A phenylalanine sits on an exposed strand of the target, a cupin domain-containing protein from Cytophagaceae. The starting design, an 85-residue minibinder, laid its second strand alongside that residue and reached it with its second helix too.

Target sequence: MKSILLFTIALCLYAPGNLLAQQHAHTTSTGNSEVSFAIIRQQILADKGLENREVKLLIVDFPPNSTSTAHRHPCPTFGYVLEGEIESVFEGKTYLYKKGDSFYEETNGLHSSARNNHPTAPAKLLVFFLAEKGKPTSVPEKK

Starting binder: MKLEFYLRFVFPDDDIDKYIPEIVEVLKSHGVPVSYSTMADFLYFVNPKGSATIKVNGVTYKLSATKDVDDDGYLVVDIHVKELD

Folding the sequences together gives this model.
């Protein structure tokens, strides 16, 4: 049964910006709420031996001072730094990846954090998942 | 003509896994037939806020959401869906 509360709010429009208020609102840029991703390719494979696999290729944007939260990938995962630098804590080890670096994360390894520690520059990752068809590529760590 | 809408879901407990299929069906009914696996990826990523850009049938959408548990233990999920160029 659908339980939706749909509100059409046409509230946008009337704020020719007041920079002071925005500056104070920006001082709390932490956690996943600032990191975003784009799925740029998604392909169910039909190749022999890979029939139950789905490739997802993502760009992940890390604004300055942003951090992803702990998670596991239930699939082989490859990364490549397109821009900036990323500090990654994976299986208890800390890695610093810079533009042009690539990395591999084994299935179900604990990714405790990924962060952009730069105060003003963004970072971007290209991430390749060889996922199980119909399954998510990330599962949050419950702790 | 670009789609844009807001949805609020209120669920009786904080077990998002139970509710992802319902959220998928609601988005489908609004013309955005996102897959279960993509919606799960997005909703697991949201903590407490998150956004993602996805492509469904050649159309690009920005999803923005929040997940919160209110004082009564209800899981409130707000999703904004906006079609991009």
């Amino acid at each position: 049964m659908k339980s939706i509360l749909l509100f059409t709010i046409a509230l946008c429009l009337y704020a020719p910006g007041n920079l002071l208020a925005q500056q104070h609102a920006h001082t709390t840029s932490t956690g996943n709420s600032e990191v975003s991703f784009a799925i740029i390719r998604q392909q169910i494979l039909a190749d022999k031996g890979l029939e139950n696999r789905e490739v997802k290729l993502l760009i992940v944007d890390f604004p300055p001072n942003s951090t992803s939260t702990a998670h596991r990938h239930p699939c082989p995962t490859f990364g490549y730094v397109l821009e900036g630098e990323i500090e990654s804590v994976f299986e208890g080890k800390t890695y610093l990846y810079k533009k042009g670096d690539s990395f591999y994360e084994e299935t179900n390894g604990l990714h405790s954090s990924a962060r952009n520690n730069h105060p003003t520059a963004p970072a971007k990752l290209l991430v390749f998942f060889l996922a199980e068809k119909g399954k998510p590529t990330s599962v949050p760590e419950k702790k | 003509m670009k789609l844009e809408f807001y949805l609020r879901f209120v669920f009786p407990d904080d077990d998002i896994d139970k509710y992802i299929p319902e959220i998928v069906e609601v988005l489908k009914s609004h013309g955005v037939p996102v897959s279960y696996s993509t919606m799960a990826d997005f909703l697991y990523f949201v903590n407490p806020k998150g956004s993602a850009t996805i492509k469904v049938n050649g159309v690009t959408y920005k999803l923005s959401a929040t997940k919160d548990v209110d004082d009564d233990g209800y899981l409130v999920v707000d999703i904004h869906v906006k079609e991009l160029d």

That phenylalanine was the target's Phe37. Nearby, the binder's helix also met the target's Lys56 and the loop from Gly134 to Pro140. All structures and binding effects here are computed, and only experiments could confirm them. Each round made swaps in the reference, the best binder so far.

Round 1 tried A52W+I54M on the second strand, where Ala52 rested against the target's Phe37 and Ile54 against its Ile39. Predicted affinity decreased sharply. No reliable complex emerged, perhaps because tryptophan could not fit where alanine had.

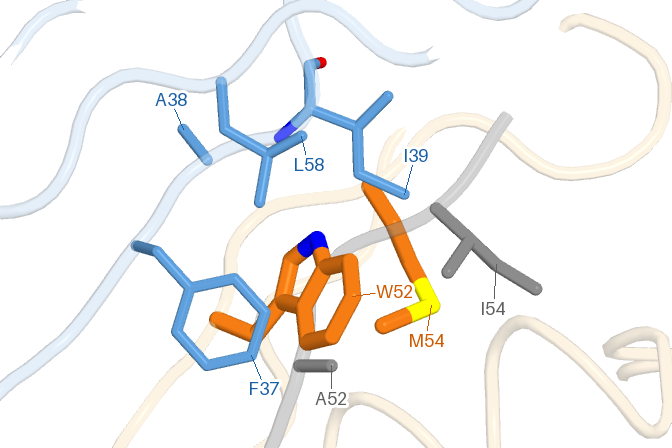
A52W+I54M near target Phe37 and Ile39, with old side chains gray, new ones orange and target residues blue. The close-ups each come from a single predicted structure, whose polar contacts are dashed; the discussion ignores those that don't recur across predictions.

Round 2 combined R8S+V26S+T38Q+I54V. Thr38 hydrogen-bonded to target Gln42, Ile54 contacted target Ile39, Arg8 grazed target Leu5, and Val26 had no partner. The set was computed to be strongly unfavorable. The binder moved, Gln38 lost the hydrogen bond and Val54 only brushed Ile39, both plausible costs.

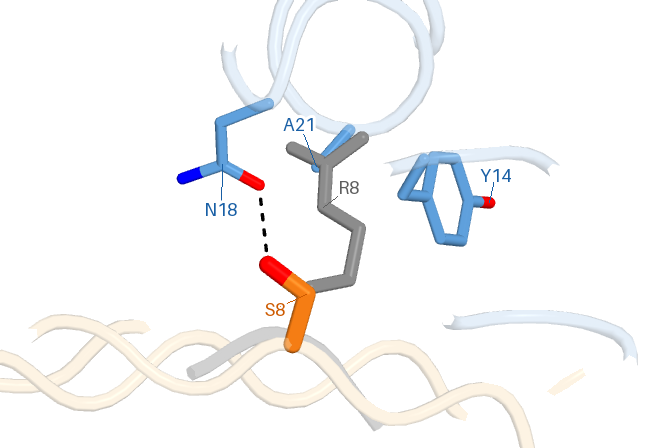
R8S near target Tyr14, Asn18 and Ala21.

Round 3 brought S35D+K55I. Ser35, in a loop, skimmed target Gln42, while Lys55 on the second strand had no lasting contact. Predicted affinity increased, and this became the reference. In an adjusted pose, Asp35 hydrogen-bonded to Gln42, Ile55 settled against target Ile40, and binder Thr38 reached target Lys56. These gains probably outweighed placing Asp35 near the target's negative Glu54.

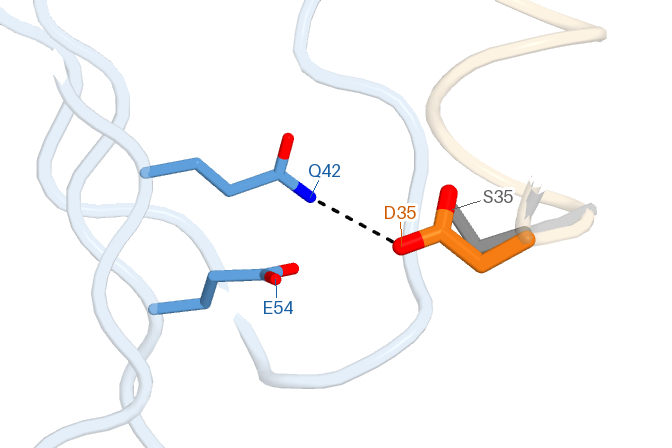
S35D beside target Gln42 and Glu54.

Round 4 tested Y6M+L7W+R8V+F45L. On the first strand, Tyr6 paired backbones with target Thr8, and Leu7 and Arg8 grazed target Ala10. The helix's Phe45 covered target Val35, Ser36 and Phe37. Predicted affinity was essentially unchanged, so the reference stayed. The backbone pairing went, but Leu45 still met Val35 and Phe37, suggesting that a smaller hydrophobic residue could serve.

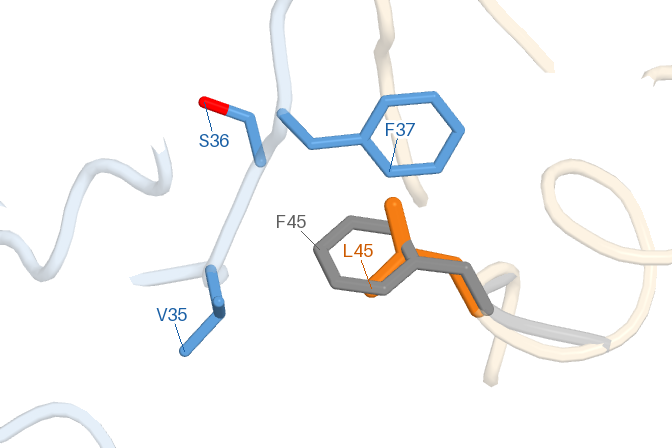
F45L beside target Val35, Ser36 and Phe37.

In round 5, I54D+D70N replaced an isoleucine now only brushing target Ile39 and an aspartate outside the interface. Predicted affinity fell. Asp54 lay loosely by target Ile39 and Gln42, and a charge beside that hydrophobic side chain may have been costly.

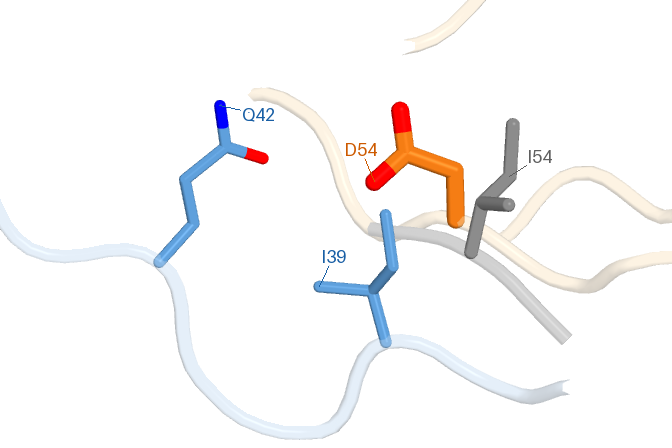
I54D near target Ile39 and Gln42.

Round 6, P48G+D68Y, changed a loop residue and a third-strand residue, neither engaging the target. The computed effect was neutral, and the swaps were dropped. Their replacements made no contacts either.

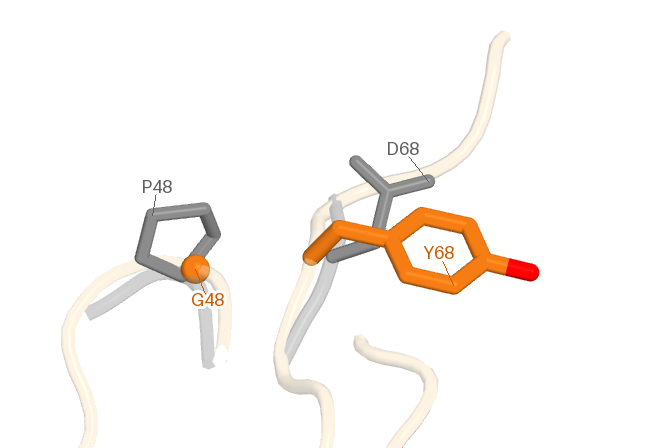
D68Y+P48G, with no target residue near enough to draw.

Round 7 applied R8E+V10S to the first strand, where Arg8 grazed target Ala10 and Val10 had no partner. Predicted affinity held level, leaving the reference in place. Neither new residue engaged the target, so the arginine's charge seemed dispensable.

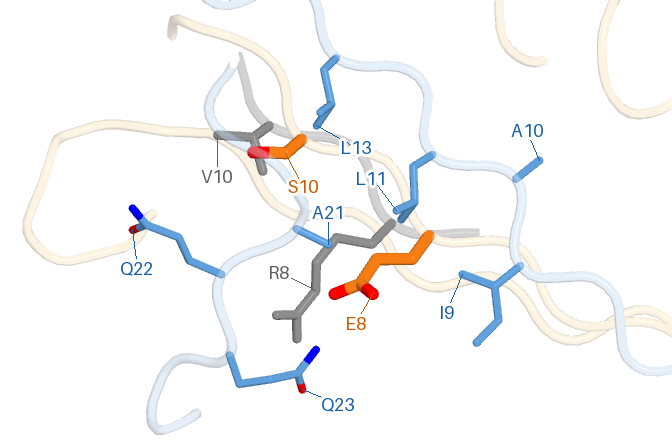
R8E+V10S near target Ile9, Ala10 and Leu11.

Round 8 joined L7P+V10F+A52G+D72W. Ala52 sat against target Phe37, Leu7 brushed target Ala10, and the others were uninvolved. This was computed to be highly unfavorable. Gly52 scarcely reached Phe37, and the repositioned binder lost hydrogen bonds from Asp35 to target Gln42 and from Asp41 to target Ser138. Proline and glycine may also have weakened their strands.

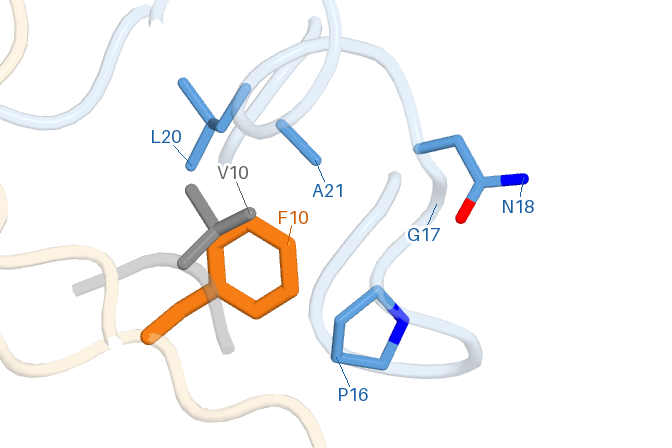
V10F near target Pro16, Asn18 and Leu20.

Round 9 made D41T+Y44L in the second helix. Asp41 formed a salt bridge with target Lys56 and hydrogen bonds with target Thr137 and Ser138, while Tyr44 lay against target Pro136 and Pro140. Predicted affinity dropped steeply. No dependable pose was found, plausibly because threonine lacks the charge and leucine the flat ring.

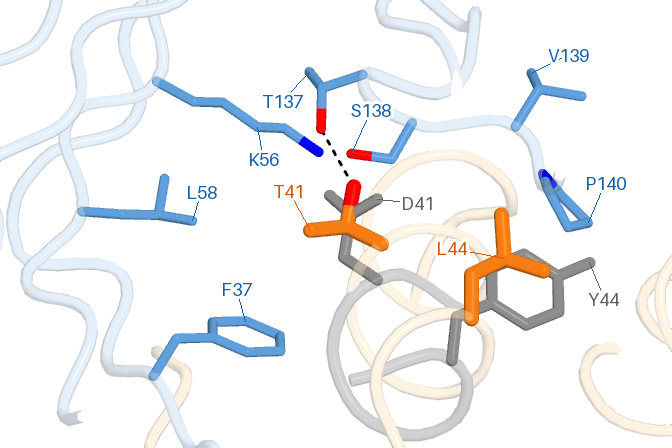
D41T+Y44L near target Lys56, Thr137 and Pro140.

Round 10, E4I+R8S+D41S+Y44D, changed that same helix pair, plus the unengaged Glu4 and lightly engaged Arg8. Again there was a large decrease in predicted affinity. The binder could not be placed with confidence, probably because both the salt bridge and the ring were gone.

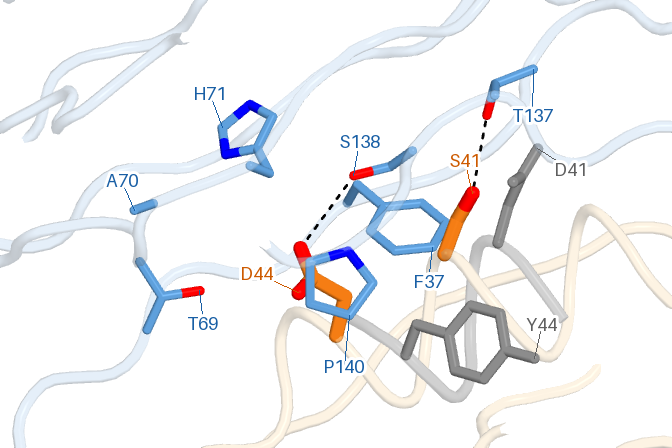
D41S+Y44D near target Thr137, Ser138 and Pro140.

Round 11 tried V10F+F42M+F45M+G50S. Phe45 covered target Val35 through Phe37, Phe42 skimmed Phe37, and the others had no partners. The combination was computed to be unfavorable. Yet Met45 kept its neighbors and Met42 pressed closer to Phe37, so the contacts did not explain the loss.

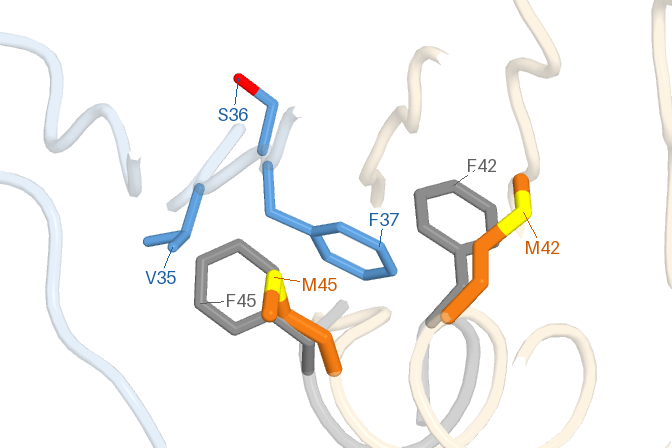
F45M+F42M beside target Val35, Ser36 and Phe37.

Round 12 paired F11Q+Y44N, replacing an unengaged first-strand residue and the tyrosine spanning target Pro136 and Pro140. Predicted affinity decreased. Asn44 retained only Pro140, suggesting that a small polar side chain could not cover both proline rings.

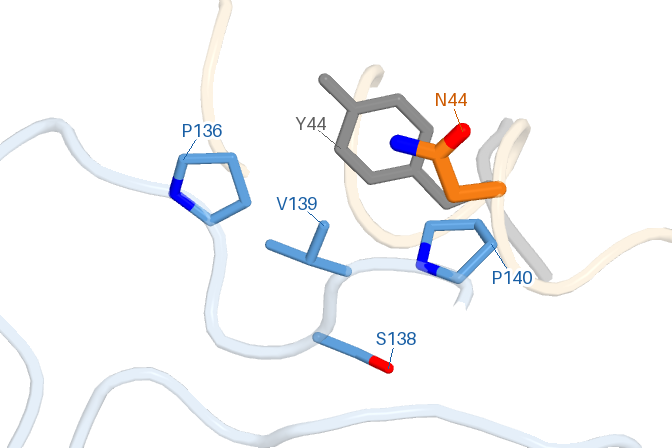
Y44N near target Pro136 and Pro140.

In round 13, R8M+V10I+P12D+E22K altered residues with no target contact beyond Arg8's light touch on Ala10. Predicted affinity stayed about the same, and so did the reference. All the replacements remained outside the interface.

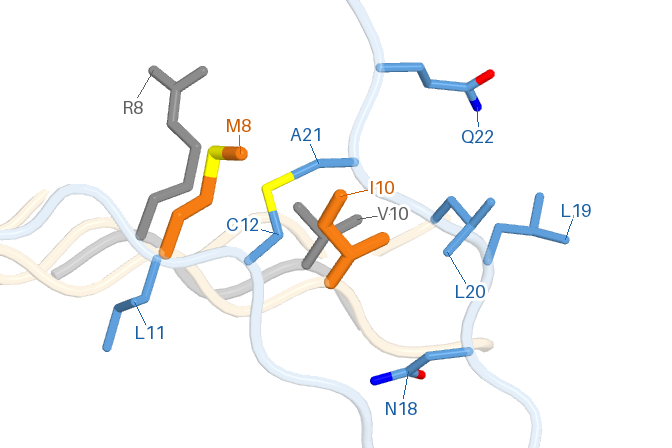
R8M+V10I near target Leu11, Cys12 and Asn18.

Round 14 used F5M+R8E+V10L+D35E. Asp35 hydrogen-bonded to target Gln42, Phe5 and Arg8 grazed target Thr8 and Ala10, and Val10 had no partner. These swaps were computed to be unfavorable. None of the new side chains held a contact, although binder Ile55 gained a backbone bond to Gln42. Glutamate may have been too long to stand in for Asp35.

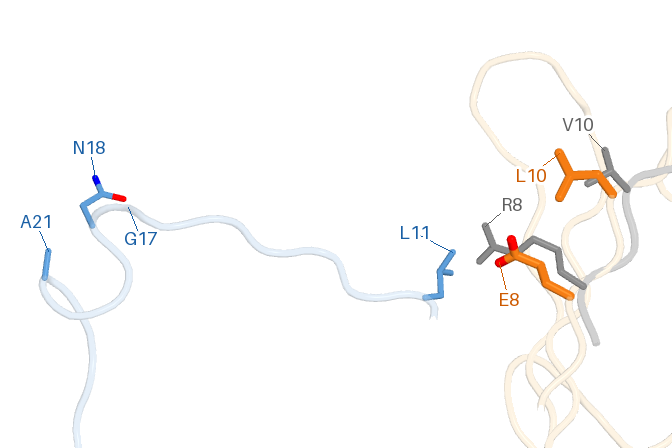
R8E+V10L near target Leu11, Gly17 and Asn18.

Round 15 was Y6F+D41T+P48V+T53D. Tyr6 paired backbones with target Thr8, and Thr53 with target Phe37 and Ile39. Asp41 held target Lys56, while Pro48 was uninvolved. Predicted affinity plunged. No credible complex formed, as in the earlier rounds that removed Asp41, though aspartate's poor fit to strands could also have contributed at position 53.

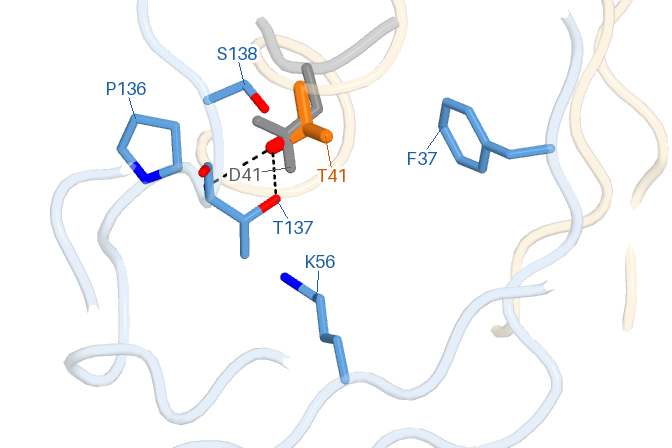
D41T near target Lys56, Pro136 and Thr137.

Round 16 introduced L7Y+F9G+S37K+Y74H. The helix's Ser37 hydrogen-bonded to target Lys56 and nestled against target Gly134 and Lys135. Of the rest, only Leu7 even brushed the target. The computed effect was very unfavorable. Lys37 made a salt bridge with target Glu54 but sat near the positive Lys56, and binder Asp35 and Thr38 lost hydrogen bonds. Charge repulsion was a possible cause, as was Gly9 loosening the fold.

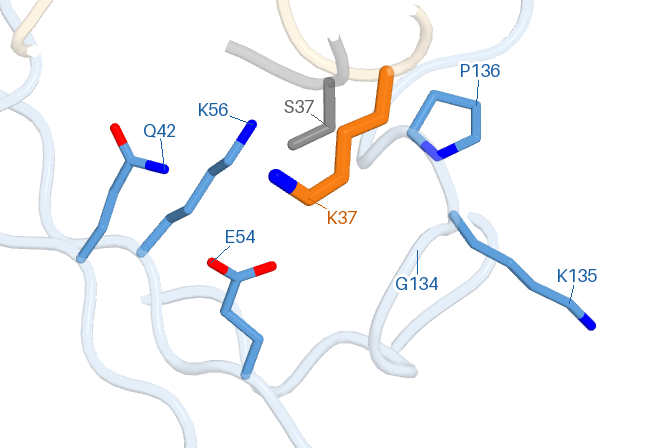
S37K among target Glu54, Lys56 and Lys135.

Round 17 tested Y36L+P48I+K49R+I55L. Tyr36 skimmed target Gly134, Ile55 leaned on target Ile40, and the others had no lasting partners. Predicted affinity showed no clear change, and the reference was kept. Arg49 gained a salt bridge with target Glu34, perhaps too exposed to add much, and Leu55 touched both Ile39 and Ile40 of the target.

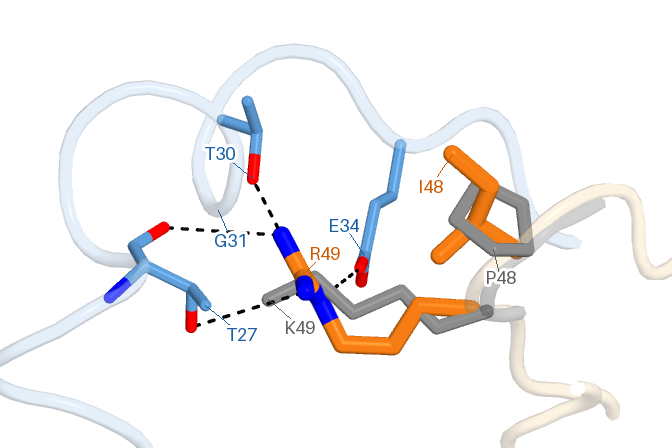
K49R+P48I near target Thr30, Gly31 and Glu34.

Round 18 combined N47D+T53I+T60K+A65G. Thr53 paired with the target strand and contacted its Ala38, loop residue Asn47 grazed target Thr69, and the third-strand pair made no contact. The set was computed to be favorable and became the reference. Ile53 kept the same partners, Asp47 brushed target Asn32 and Thr69, and Asp41 lost its bond to target Ser138. Isoleucine may suit the strand and Ala38 better, but the contacts offered no clear explanation.

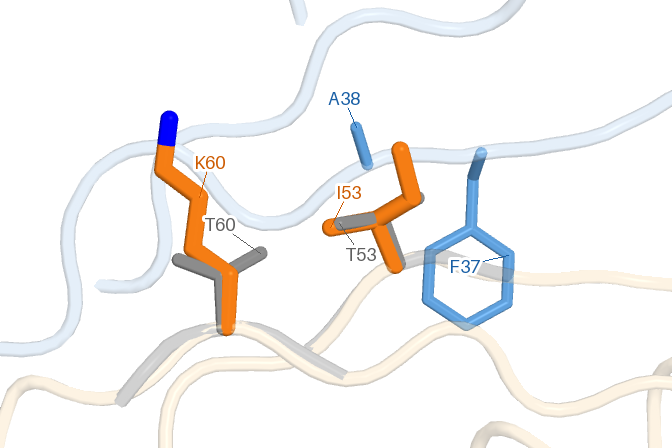
T53I+T60K, with target Phe37 and Ala38.

Round 19 made L7F+R8G+P21K+Y44W. Tyr44 spanned target Pro136 and Pro140, Leu7 and Arg8 lightly touched the target around Thr8, and Pro21 had no partner. Predicted affinity decreased greatly. Trp44 met target His71, Ser138 and Pro140 but left Pro136, while Phe7 gained target Ile9. Losing Pro136, or putting glycine in a strand, may have outweighed the new contacts.

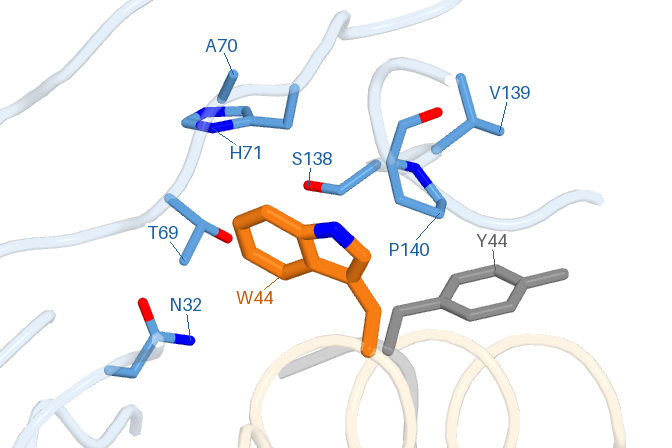
Y44W near target His71, Ser138 and Pro140.

The best design came from round 18 and carried S35D+N47D+T53I+K55I+T60K+A65G. Its modelled interface was confident, and its predicted affinity was far above that of the start.

Final binder: MKLEFYLRFVFPDDDIDKYIPEIVEVLKSHGVPVDYSTMADFLYFVDPKGSAIIIVNGVKYKLSGTKDVDDDGYLVVDIHVKELD

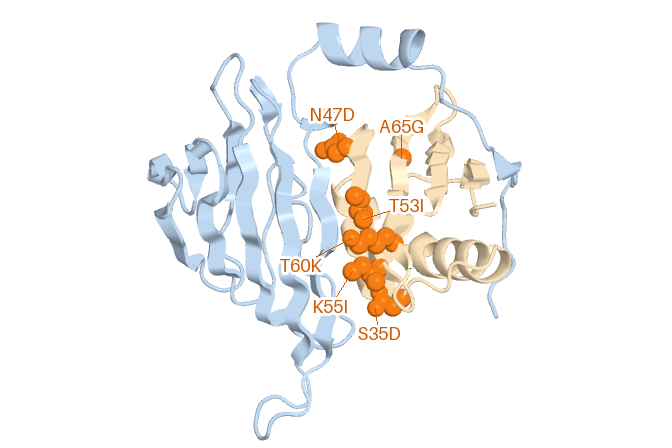
The final complex, with the target pale blue, the binder pale orange and side chains changed from the start as orange spheres.

Since swaps always came in groups, the lessons for single positions are inferences. The predictions favor a binder strand that pairs with the target's Phe37 and Ile39 through positions 51 and 53. Along it, they favor a small Ala52 against Phe37, isoleucine at 53 beside Ala38, and isoleucine or leucine at 55 against Ile40. The binder's first strand also paired with target Ala10 and Cys12 in the final model, but tolerated varied side chains at 8 and 10.

On the helix, the predictions favor Asp41 for target Lys56 and Thr137, Tyr44 across the two target prolines, and phenylalanine or leucine at 45 over target Val35 and Phe37. Short polar residues, the binder's Asp35, Ser37 and Thr38, suit the target's Gln42 and Lys56. The changes to avoid are those seen in rounds with lower predicted affinity: replacing Asp41 or Tyr44, putting tryptophan or glycine at 52, placing aspartate at 53 or 54, and bringing a lysine next to the target's Lys56.